# Reading an antibody interface with mitochondrial Mmf1

Our starting design is an antibody Fv that sits against surface loops of the mitochondrial protein Mmf1 from leotiomyceta. All structures and binding outcomes here are computed, and none has been measured.

Target: MLKSSSRLLSLYHFSPLSRLVTSSPRFSAQYTISRTYQARFHRQSVNMSGMTPIFAKDACPPAGPYSQAIRANGQLFVSGQIPADATGNLVEGNIGEKTQVCCNNIKAILDAAGSSVDKVVKVNVFITDMANFAEMNATYEKFFTHKPARSCVAVAQLPKGVPVEIECIALE

Starting design: VH: QITLKESGPTLVKPTQTLTLTCTFSGFSSDEPGVVLSWIRQPPGKALEWLALITFNGKEANNPSLKSRLTVTKDTSKNQVVLTMTNMDPVDTATYYCARQRIFEPFKYWGQGTLVTVSS VL: DIQMTQSPSSLSTSVGDRVTITCRASQGLVFDLAWYQQKPGKAPKLLIYEASTLQSGVASRFSGSGSGTDFTFTISSLQPEDVATYFCQQYQKQPFTFGQGTKLEIK

Predicted structure:
Amino acid sequence: MLKSSSRLLSLYHFSPLSRLVTSSPRFSAQYTISRTYQARFHRQSVNMSGMTPIFAKDACPPAGPYSQAIRANGQLFVSGQIPADATGNLVEGNIGEKTQVCCNNIKAILDAAGSSVDKVVKVNVFITDMANFAEMNATYEKFFTHKPARSCVAVAQLPKGVPVEIECIALE
Amino acid sequence: QITLKESGPTLVKPTQTLTLTCTFSGFSSDEPGVVLSWIRQPPGKALEWLALITFNGKEANNPSLKSRLTVTKDTSKNQVVLTMTNMDPVDTATYYCARQRIFEPFKYWGQGTLVTVSS
Amino acid sequence: DIQMTQSPSSLSTSVGDRVTITCRASQGLVFDLAWYQQKPGKAPKLLIYEASTLQSGVASRFSGSGSGTDFTFTISSLQPEDVATYFCQQYQKQPFTFGQGTKLEIK
């Protein structure tokens, strides 16, 4: 149903009465949303819990009990990316080059999920030394040109002794 | 429970191509994070890592040998295959298949197969 | 490549003695250093990973320590079944590389 219909009910009132409720026509937005949701589930092998893990062959594989990203509630929660390639090899180079690899991994994960970098809304950057901030940031700003919300903090240590790790949340 | 076993020729002539198959059980090569490697050991010498293939089909090879090495996998047969071209007597070694997870050491090994390269 | 230099190359000692083997990496490692035991005709067996973590099912007389470029493997009290060759290995960066080995014998 639906109706738009609202056919106005005439308000009949002995004077102290009233006024009427009007109802607007209702689109089948719920139907469309429901059909689109079902189609996505059939194409993507969606988990019945409402969470779908994302696997990206071109990003560093998961190295522990986590997924590269989880799709849930219209959002993508991307695990922290370290400067390692799709075979798990740590990249040599300066902080800018290592930041670029983290960004490349994020892009590969978002692409595998059917999203894009411009849909990232929140980024957390973890570095092990704030002296590296300016060089990290120079690469970061060329990648996240739409300026999503961000935290950048220094931490005592990161996995594999890497100097930088980046995680993000994106729209699907 | 997890087992790996290498098979293939034990004698190869110089310049020939070596093909070794690792057949494994107790896991799938498509399980996230699983990595299968080939490692060799010349008699009385150190182990040398040759190549790996990840659960999602990405290869990495030892740069000193990369033009000679190919690794493929067949998940339905629980197999990973090493192909090594242009064999030379210095390639005589015991060849091992090993399983690891990303960023972990080699916990599971096959028994190894000795390949001798001679005329 | 990260070269692994192991010493001594061989060691002969008595049951009950403390055994110490060292391994030096040509570049700094954080934690990704493993130790293996290999008996003749057998594949290596993982004993220690992350420089100092004992693999499940491995006897507590085995231990590892060190960081950066210098790592040590220790058997606190040598047993007859410990006669083997021992290897260190870095797995921080490809290509993964192994030490040359230390052949341990009982005199």
């Amino acid at each position: 149903m639906l109706k738009s219909s609202s056919r106005l009910l005439s308000l009949y009132h002995f004077s102290p009465l009233s006024r009427l409720v009007t109802s607007s026509p209702r689109f089948s937005a719920q139907y469309t949303i429901s059909r689109t949701y079902q189609a996505r589930f059939h194409r993507q092998s969606v988990n019945m819990s409402g969470m779908t893990p994302i696997f990206a062959k071109d990003a560093c594989p998961p190295a522990g009990p986590y997924s590269q990203a989880i799709r849930a509630n219209g959002q993508l929660f991307v695990s922290g990316q370290i400067p390692a390639d799709a075979t798990g090899n740590l990249v040599e180079g300066n902080i800018g080059e290592k930041t670029q690899v983290c960004c490349n991994n994020i892009k590969a994960i978002l692409d595998a999920a059917g999203s894009s970098v411009d849909k990232v809304v929140k980024v957390n950057v973890f570095i092990t030394d704030m002296a590296n901030f300016a060089e990290m940031n120079a690469t970061y700003e060329k990648f996240f040109t739409h300026k999503p919300a961000r935290s950048c903090v220094a931490v005592a240590q990161l996995p594999k002794g890497v100097p930088v790790e980046i995680e993000c949340i994106a729209l699907e | 429970q997890i087992t790996l076993k290498e098979s293939g020729p034990t004698l190869v002539k110089p310049t020939q191509t070596l093909t070794l198959t690792c057949t494994f059980s107790g896991f799938s090569s498509d399980e996230p994070g699983v990595v299968l490697s080939w490692i060799r050991q010349p008699p009385g010498k150190a182990l040398e890592w040759l190549a790996l293939i990840t659960f999602n089909g990405k290869e990495a090879n030892n740069p000193s040998l990369k033009s000679r090495l190919t690794v493929t996998k067949d998940t339905s047969k629980n197999q990973v295959v090493l192909t090594m071209t242009n064999m030379d007597p210095v390639d005589t070694a015991t060849y091992y298949c090993a399983r690891q997870r990303i960023f972990e050491p080699f916990k599971y090994w096959g028994q190894g197969t000795l390949v001798t390269v001679s005329s | 490549d990260i070269q692994m230099t192991q010493s001594p190359s061989s060691l002969s000692t008595s049951v009950g003695d403390r055994v110490t083997i060292t391994c030096r990496a040509s570049q700094g490692l954080v934690f990704d250093l493993a130790w293996y035991q290999q008996k003749p005709g057998k594949a290596p067996k993982l004993l220690i990973y992350e420089a100092s973590t004992l693999q499940s099912g491995v006897a507590s007389r085995f231990s590892g320590s060190g960081s950066g470029t210098d790592f040590t493997f220790t058997i606190s009290s040598l047993q007859p079944e410990d006669v083997a060759t021992y290897f260190c290995q870095q797995y921080q960066k490809q290509p993964f590389t192994f030490g040359q080995g230390t052949k341990l014998e009982i005199k």

Numbering runs sequentially along each chain, without an antibody numbering scheme. In CDR-H3, VH Ile102 and Phe103 rest on a largely nonpolar patch around target Ala63. CDR-H2 lies against target Lys57, Asp58 and Thr87, while VL reaches target Thr87, Asn89, Glu92 and Lys160. Each variant is compared with the parent sequence, meaning the best design so far.

## 1. VL Y91H and VL Q94L

Q: VL Tyr91 grazes target Lys160, and VL Gln94 hydrogen-bonds to target Thr87 and Asn89. Does the Y91H, Q94L variant gain or lose predicted affinity?

A: It loses a great deal, and the parent sequence stays. No reliable pose emerges. Leucine cannot make glutamine's side-chain hydrogen bonds, a plausible cause, though either swap could be responsible.

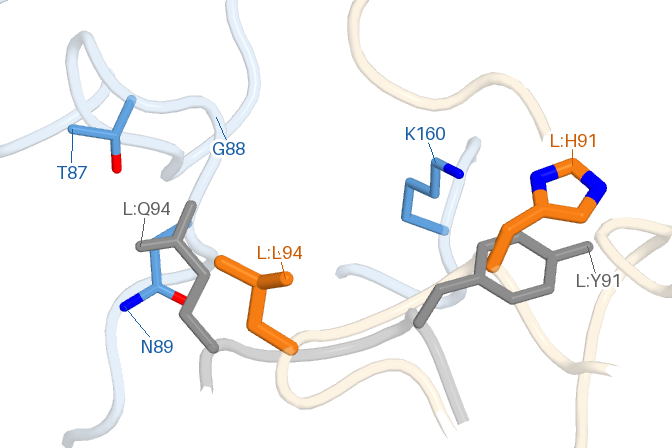
VL Q94L and Y91H near target Thr87, Asn89 and Lys160, with old side chains gray, new ones orange and target residues blue. Here and below, any dashes link polar atoms that lie close in one sampled model; the text goes by what most predictions agree on, which may be fewer bonds.

## 2. VH F103Y and VL F31Y

Q: VH Phe103 nestles among target Cys60, Ala63, Ile82, Ala84, Gly88 and Lys160, while VL Phe31 brushes target Gln157. Would you expect F103Y with F31Y to loosen the binder's hold?

A: No, the predicted hold is about the same, and neither swap is kept. VH Tyr103 gives up some packing but hydrogen-bonds to the backbone of target Pro61, and VL Tyr31 does so to that of target Lys160. The new bonds may offset the lost packing.

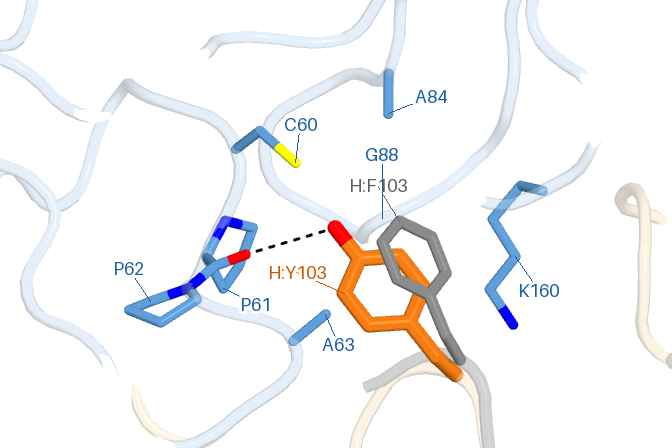
VH F103Y among target Cys60, Pro61, Ala63, Gly88 and Lys160.

## 3. VH A60Y and VL Q94T

Q: VH Ala60 rests against target Thr87, which VL Gln94 also holds. Is predicted binding better after A60Y and Q94T, or not?

A: Not. It is far worse, so both are dropped. The complex cannot be placed with confidence. Tyrosine may crowd this target loop, and threonine may be too short to reach glutamine's partners.

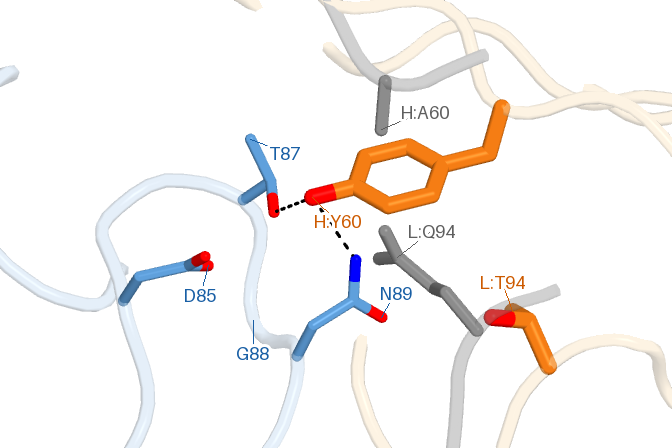
VH A60Y and VL Q94T beside target Asp85, Thr87, Gly88 and Asn89.

## 4. VH K58Y and VL D32E

Q: VH Lys58 forms a salt bridge with target Asp58, as VL Asp32 does with target Lys160. Tell me whether the K58Y, D32E variant gains or loses affinity.

A: It loses heavily in the prediction and is set aside. There is no dependable pose to inspect. Tyrosine removes one bridge's positive charge, and the longer glutamate may misalign the other, but we cannot separate these effects.

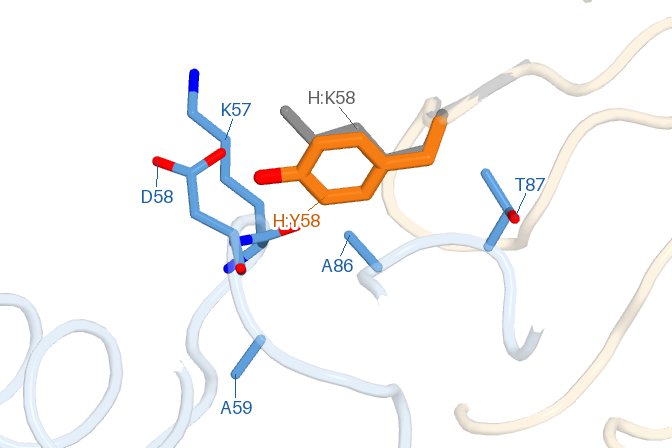
VH K58Y, overlaid on the parent's pose, near target Lys57, Asp58 and Ala86.

## 5. VH A60L and VL K93H

Q: VH Ala60 touches target Thr87, and VL Lys93 pairs with target Glu92. Would you expect A60L with K93H to loosen the hold?

A: Yes, the modelled hold loosens, and the parent sequence stands. VH Leu60 only skims target Asn89, and VL His93 makes no bridge to target Glu92. The binder shifts, also parting VH Lys58 from target Asp58. Losing these charge pairs probably contributes.

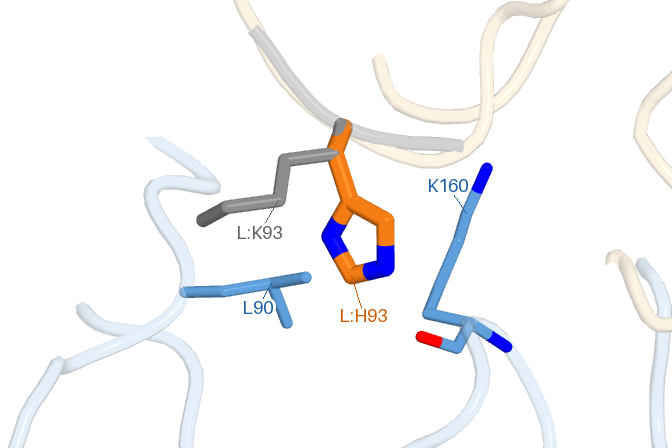
VL K93H near target Leu90 and Lys160, with the old binder overlaid on the new pose.

## 6. VH A60Y

Q: Now only VH Ala60, against target Thr87, changes. Is binding better after A60Y, or not?

A: Not. It is predicted to be worse, so alanine stays. Tyrosine lies against target Asn89 in a shifted pose, costing VH Lys58 its salt bridge and VL Gln94 its backbone bond to target Asn89. As with leucine, bulk here seems to displace the binder. The larger loss in variant 3 suggests that VL Q94T adds harm there.

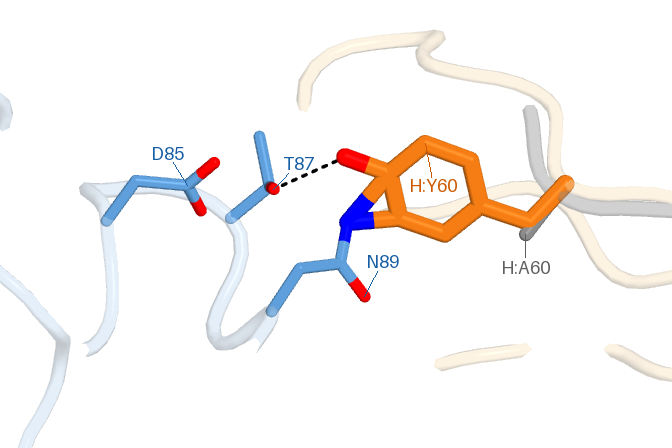
VH A60Y near target Asp85, Thr87 and Asn89, with the old binder overlaid on the new pose.

## 7. VH K58W and VL Q94Y

Q: VH Lys58 meets target Lys57, Asp58 and Ala86, and VL Gln94 bonds to target Thr87 and Asn89. Does the K58W, Q94Y variant gain or lose affinity?

A: Its computed affinity falls steeply, and we keep neither swap. No trustworthy pose results. Large rings are probably poor substitutes where the parent sequence uses charge and well-placed hydrogen bonds.

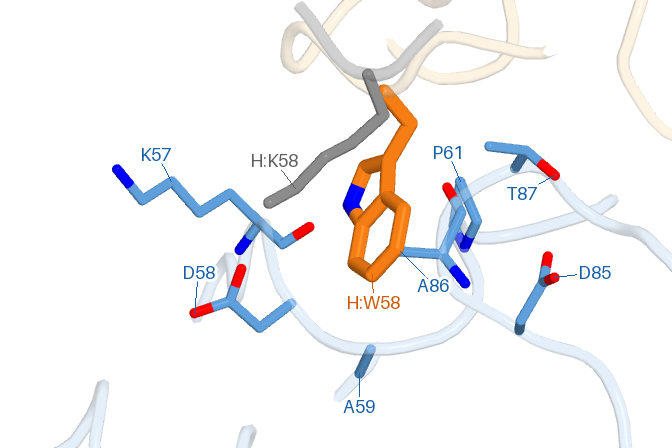
VH K58W, overlaid on the parent's pose, near target Lys57, Asp58, Ala86 and Thr87.

## 8. VH N56V

Q: VH Asn56 leans on target Lys57 and hydrogen-bonds to its backbone. Would you expect N56V to loosen the hold?

A: No, it tightens the predicted hold and enters the parent sequence. The pose shifts, and valine sits against target Phe55 as well as Lys57. Nonpolar contact with the ring and lysine's carbon chain apparently outweighs the lost hydrogen bond.

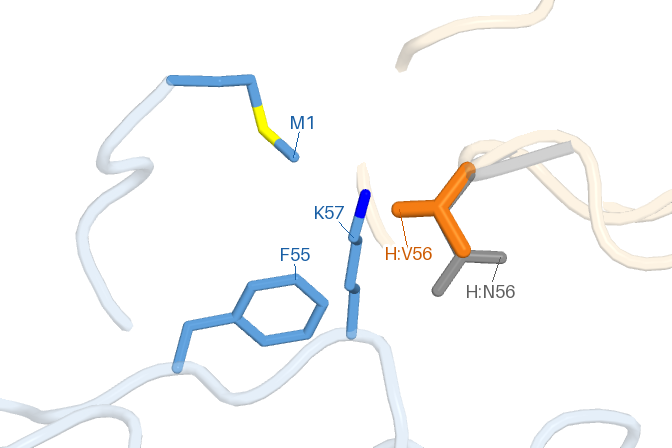
VH N56V beside target Phe55 and Lys57, with the old binder overlaid on the new pose.

## 9. VH E31Y and VH V56D

Q: VH Glu31 has no lasting target contact, while VH Val56 touches target Phe55 and Lys57. Is binding better after E31Y and V56D, or not?

A: Not. Predicted binding is far worse, and both are discarded. VH Tyr31 finds no steady partner, and VH Asp56 hardly reaches valine's former neighbours. As the binder moves, VL Gln94 loses a hydrogen bond to target Thr87. A carboxylate probably suits this patch poorly, although V56D is not tested alone.

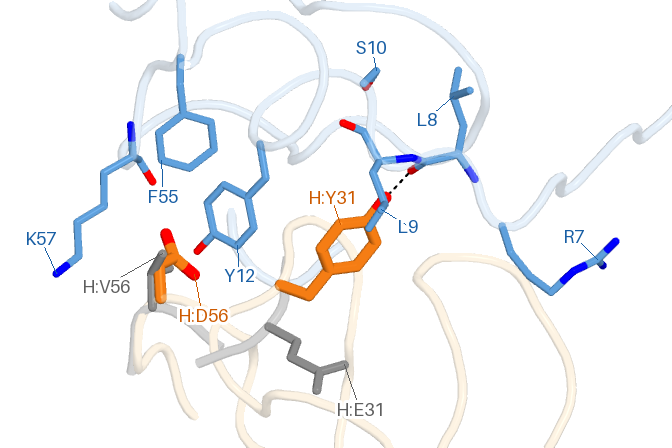
VH V56D and E31Y, with target residues including Tyr12, Phe55 and Lys57.

## 10. VH G33N and VH E59K

Q: VH Gly33 makes no consistent contact, and VH Glu59 just brushes target Thr87. Tell me whether the G33N, E59K variant gains or loses affinity.

A: It gains predicted affinity, and both swaps carry forward. VH Asn33 hydrogen-bonds to the backbone of target Pro62, while VH Lys59 remains marginal. In the adjusted pose, VH Leu52 meets target Thr87 and VH Lys58 packs against target Asp58. The new bond, the charge reversal or both could be helping.

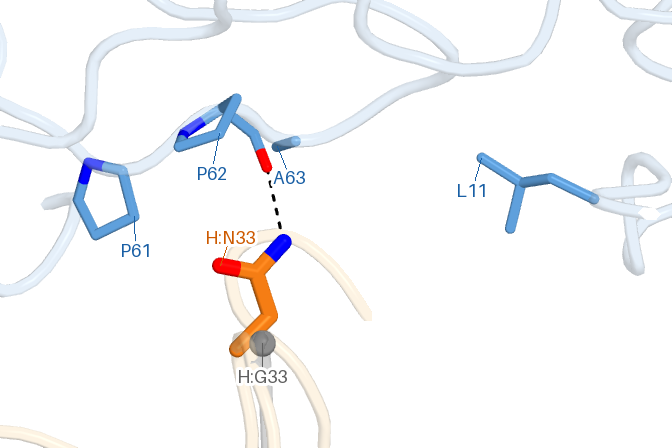
VH G33N near target Pro61, Pro62 and Ala63.

## 11. VH N33G and VL F31N

Q: VH Asn33 bonds to target Pro62, and VL Phe31 now has no stable contact. Would you expect N33G with F31N to loosen the hold?

A: No, the computed hold is essentially unchanged, and the parent sequence stays. Neither new residue engages the target steadily, so the bond to Pro62 looks dispensable. That hints at a role for VH E59K in the previous gain, though the accompanying VL swap leaves doubt.

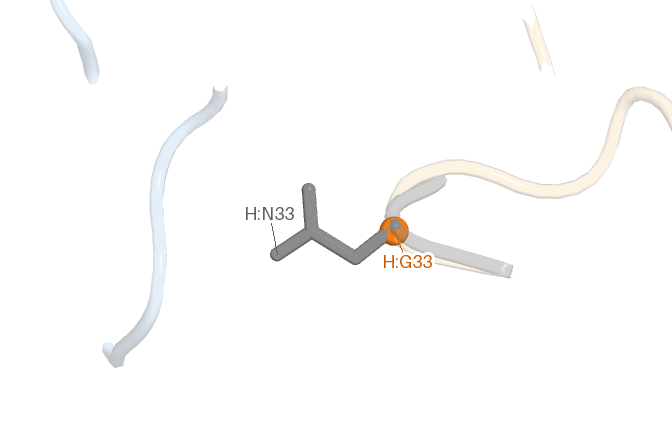
VH N33G, with the old binder overlaid on the new pose and no target residue near enough to draw.

## 12. VH N33F

Q: Take VH Asn33 and its bond to target Pro62 again. Is binding better after N33F, or not?

A: Not better; it is predicted to be about the same, and asparagine stays. The ring settles against target Tyr31 and Pro62, while a shift pulls VH Phe55 off target Pro61. This position seems to tolerate very different side chains.

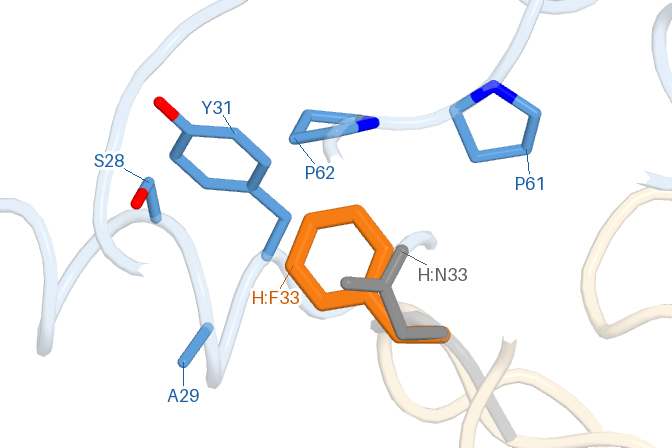
VH N33F near target Tyr31, Pro61 and Pro62, with the old binder overlaid on the new pose.

## 13. VH F55V and VH F103I

Q: VH Phe55 lies against target Phe55 and Pro61, and VH Phe103 against target Cys60, Ala63, Gly88 and Lys160. Does the F55V, F103I variant gain or lose affinity?

A: It loses predicted affinity, so both rings remain. In a shifted pose, VH Val55 has no steady contact, and VH Ile103 retains only target Ala63 and Lys160. The smaller, branched side chains probably cannot cover the same surface, despite being hydrophobic.

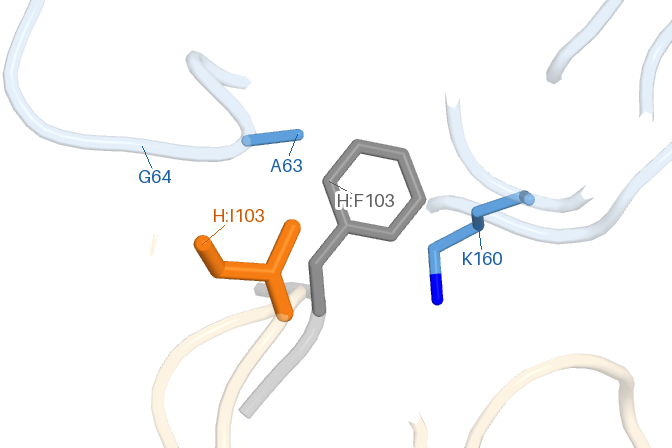
VH F103I near target Ala63, Gly64 and Lys160, with the old binder overlaid on the new pose.

## 14. VH L52D and VL D32L

Q: VH Leu52 rests on target Thr87, and VL Asp32 bridges to target Lys160. Would you expect L52D with D32L to loosen the hold?

A: Yes, the predicted hold loosens greatly, and neither swap is kept. No convincing pose appears. One swap puts charge at a packing contact and the other removes a salt-bridge partner, so either might be to blame.

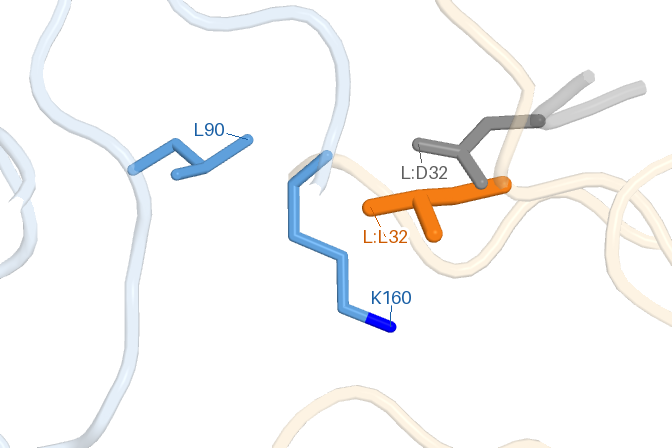
VL D32L beside target Leu90 and Lys160.

## 15. VL F31D and VL Q92L

Q: VL Phe31 lacks a steady partner, and VL Gln92 only grazes target Leu90 and Lys160. Is binding better after F31D and Q92L, or not?

A: Better, yes, by prediction, and both join the parent sequence. VL Leu92 now packs against target Leu90 and Lys160, and VL Lys93 also reaches Leu90. Added nonpolar contact is a likely reason. VL Asp31 makes no steady contact, but its contribution cannot be excluded.

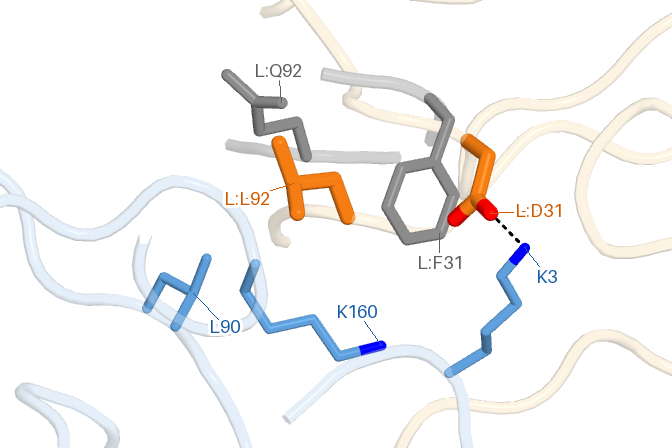
VL Q92L and F31D, with target Lys3, Leu90 and Lys160.

## What this target asks of a binder

The best design overall carries VH G33N, N56V and E59K with VL F31D and Q92L. It is predicted to bind far better than the start, through a confidently modelled interface.

Final design: VH: QITLKESGPTLVKPTQTLTLTCTFSGFSSDEPNVVLSWIRQPPGKALEWLALITFVGKKANNPSLKSRLTVTKDTSKNQVVLTMTNMDPVDTATYYCARQRIFEPFKYWGQGTLVTVSS VL: DIQMTQSPSSLSTSVGDRVTITCRASQGLVDDLAWYQQKPGKAPKLLIYEASTLQSGVASRFSGSGSGTDFTFTISSLQPEDVATYFCQQYLKQPFTFGQGTKLEIK

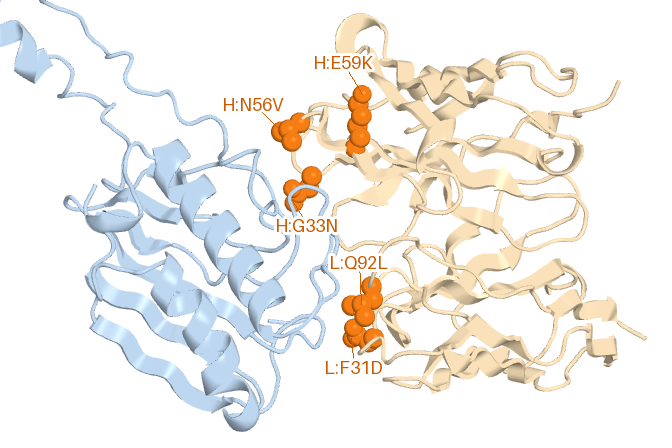
The final complex, with the target pale blue, the binder pale orange and side chains that differ from the start as orange spheres.

The predictions favor aromatic rings at VH 55 and 103, over the target loop around Pro61 and Ala63. They also favor nonpolar side chains nearby: valine at VH 56 against target Phe55 and Lys57, leucine at VH 52 against target Thr87, and leucine at VL 92 against target Leu90. Only the valine's benefit is isolated by a single swap.

Around this packing, the favored designs pair VH Lys58 with target Asp58, VL Asp32 with target Lys160, and VL Lys93 with target Glu92, while VL Gln94 hydrogen-bonds to target Thr87 and Asn89. The evidence for each comes from paired swaps. VH 33 and VL 31 appear permissive.

The predictions argue for keeping VH 60 small, and for avoiding aspartate at VH 52 or 56, shrinking both rings, replacing VL Gln94 or disturbing the salt bridges.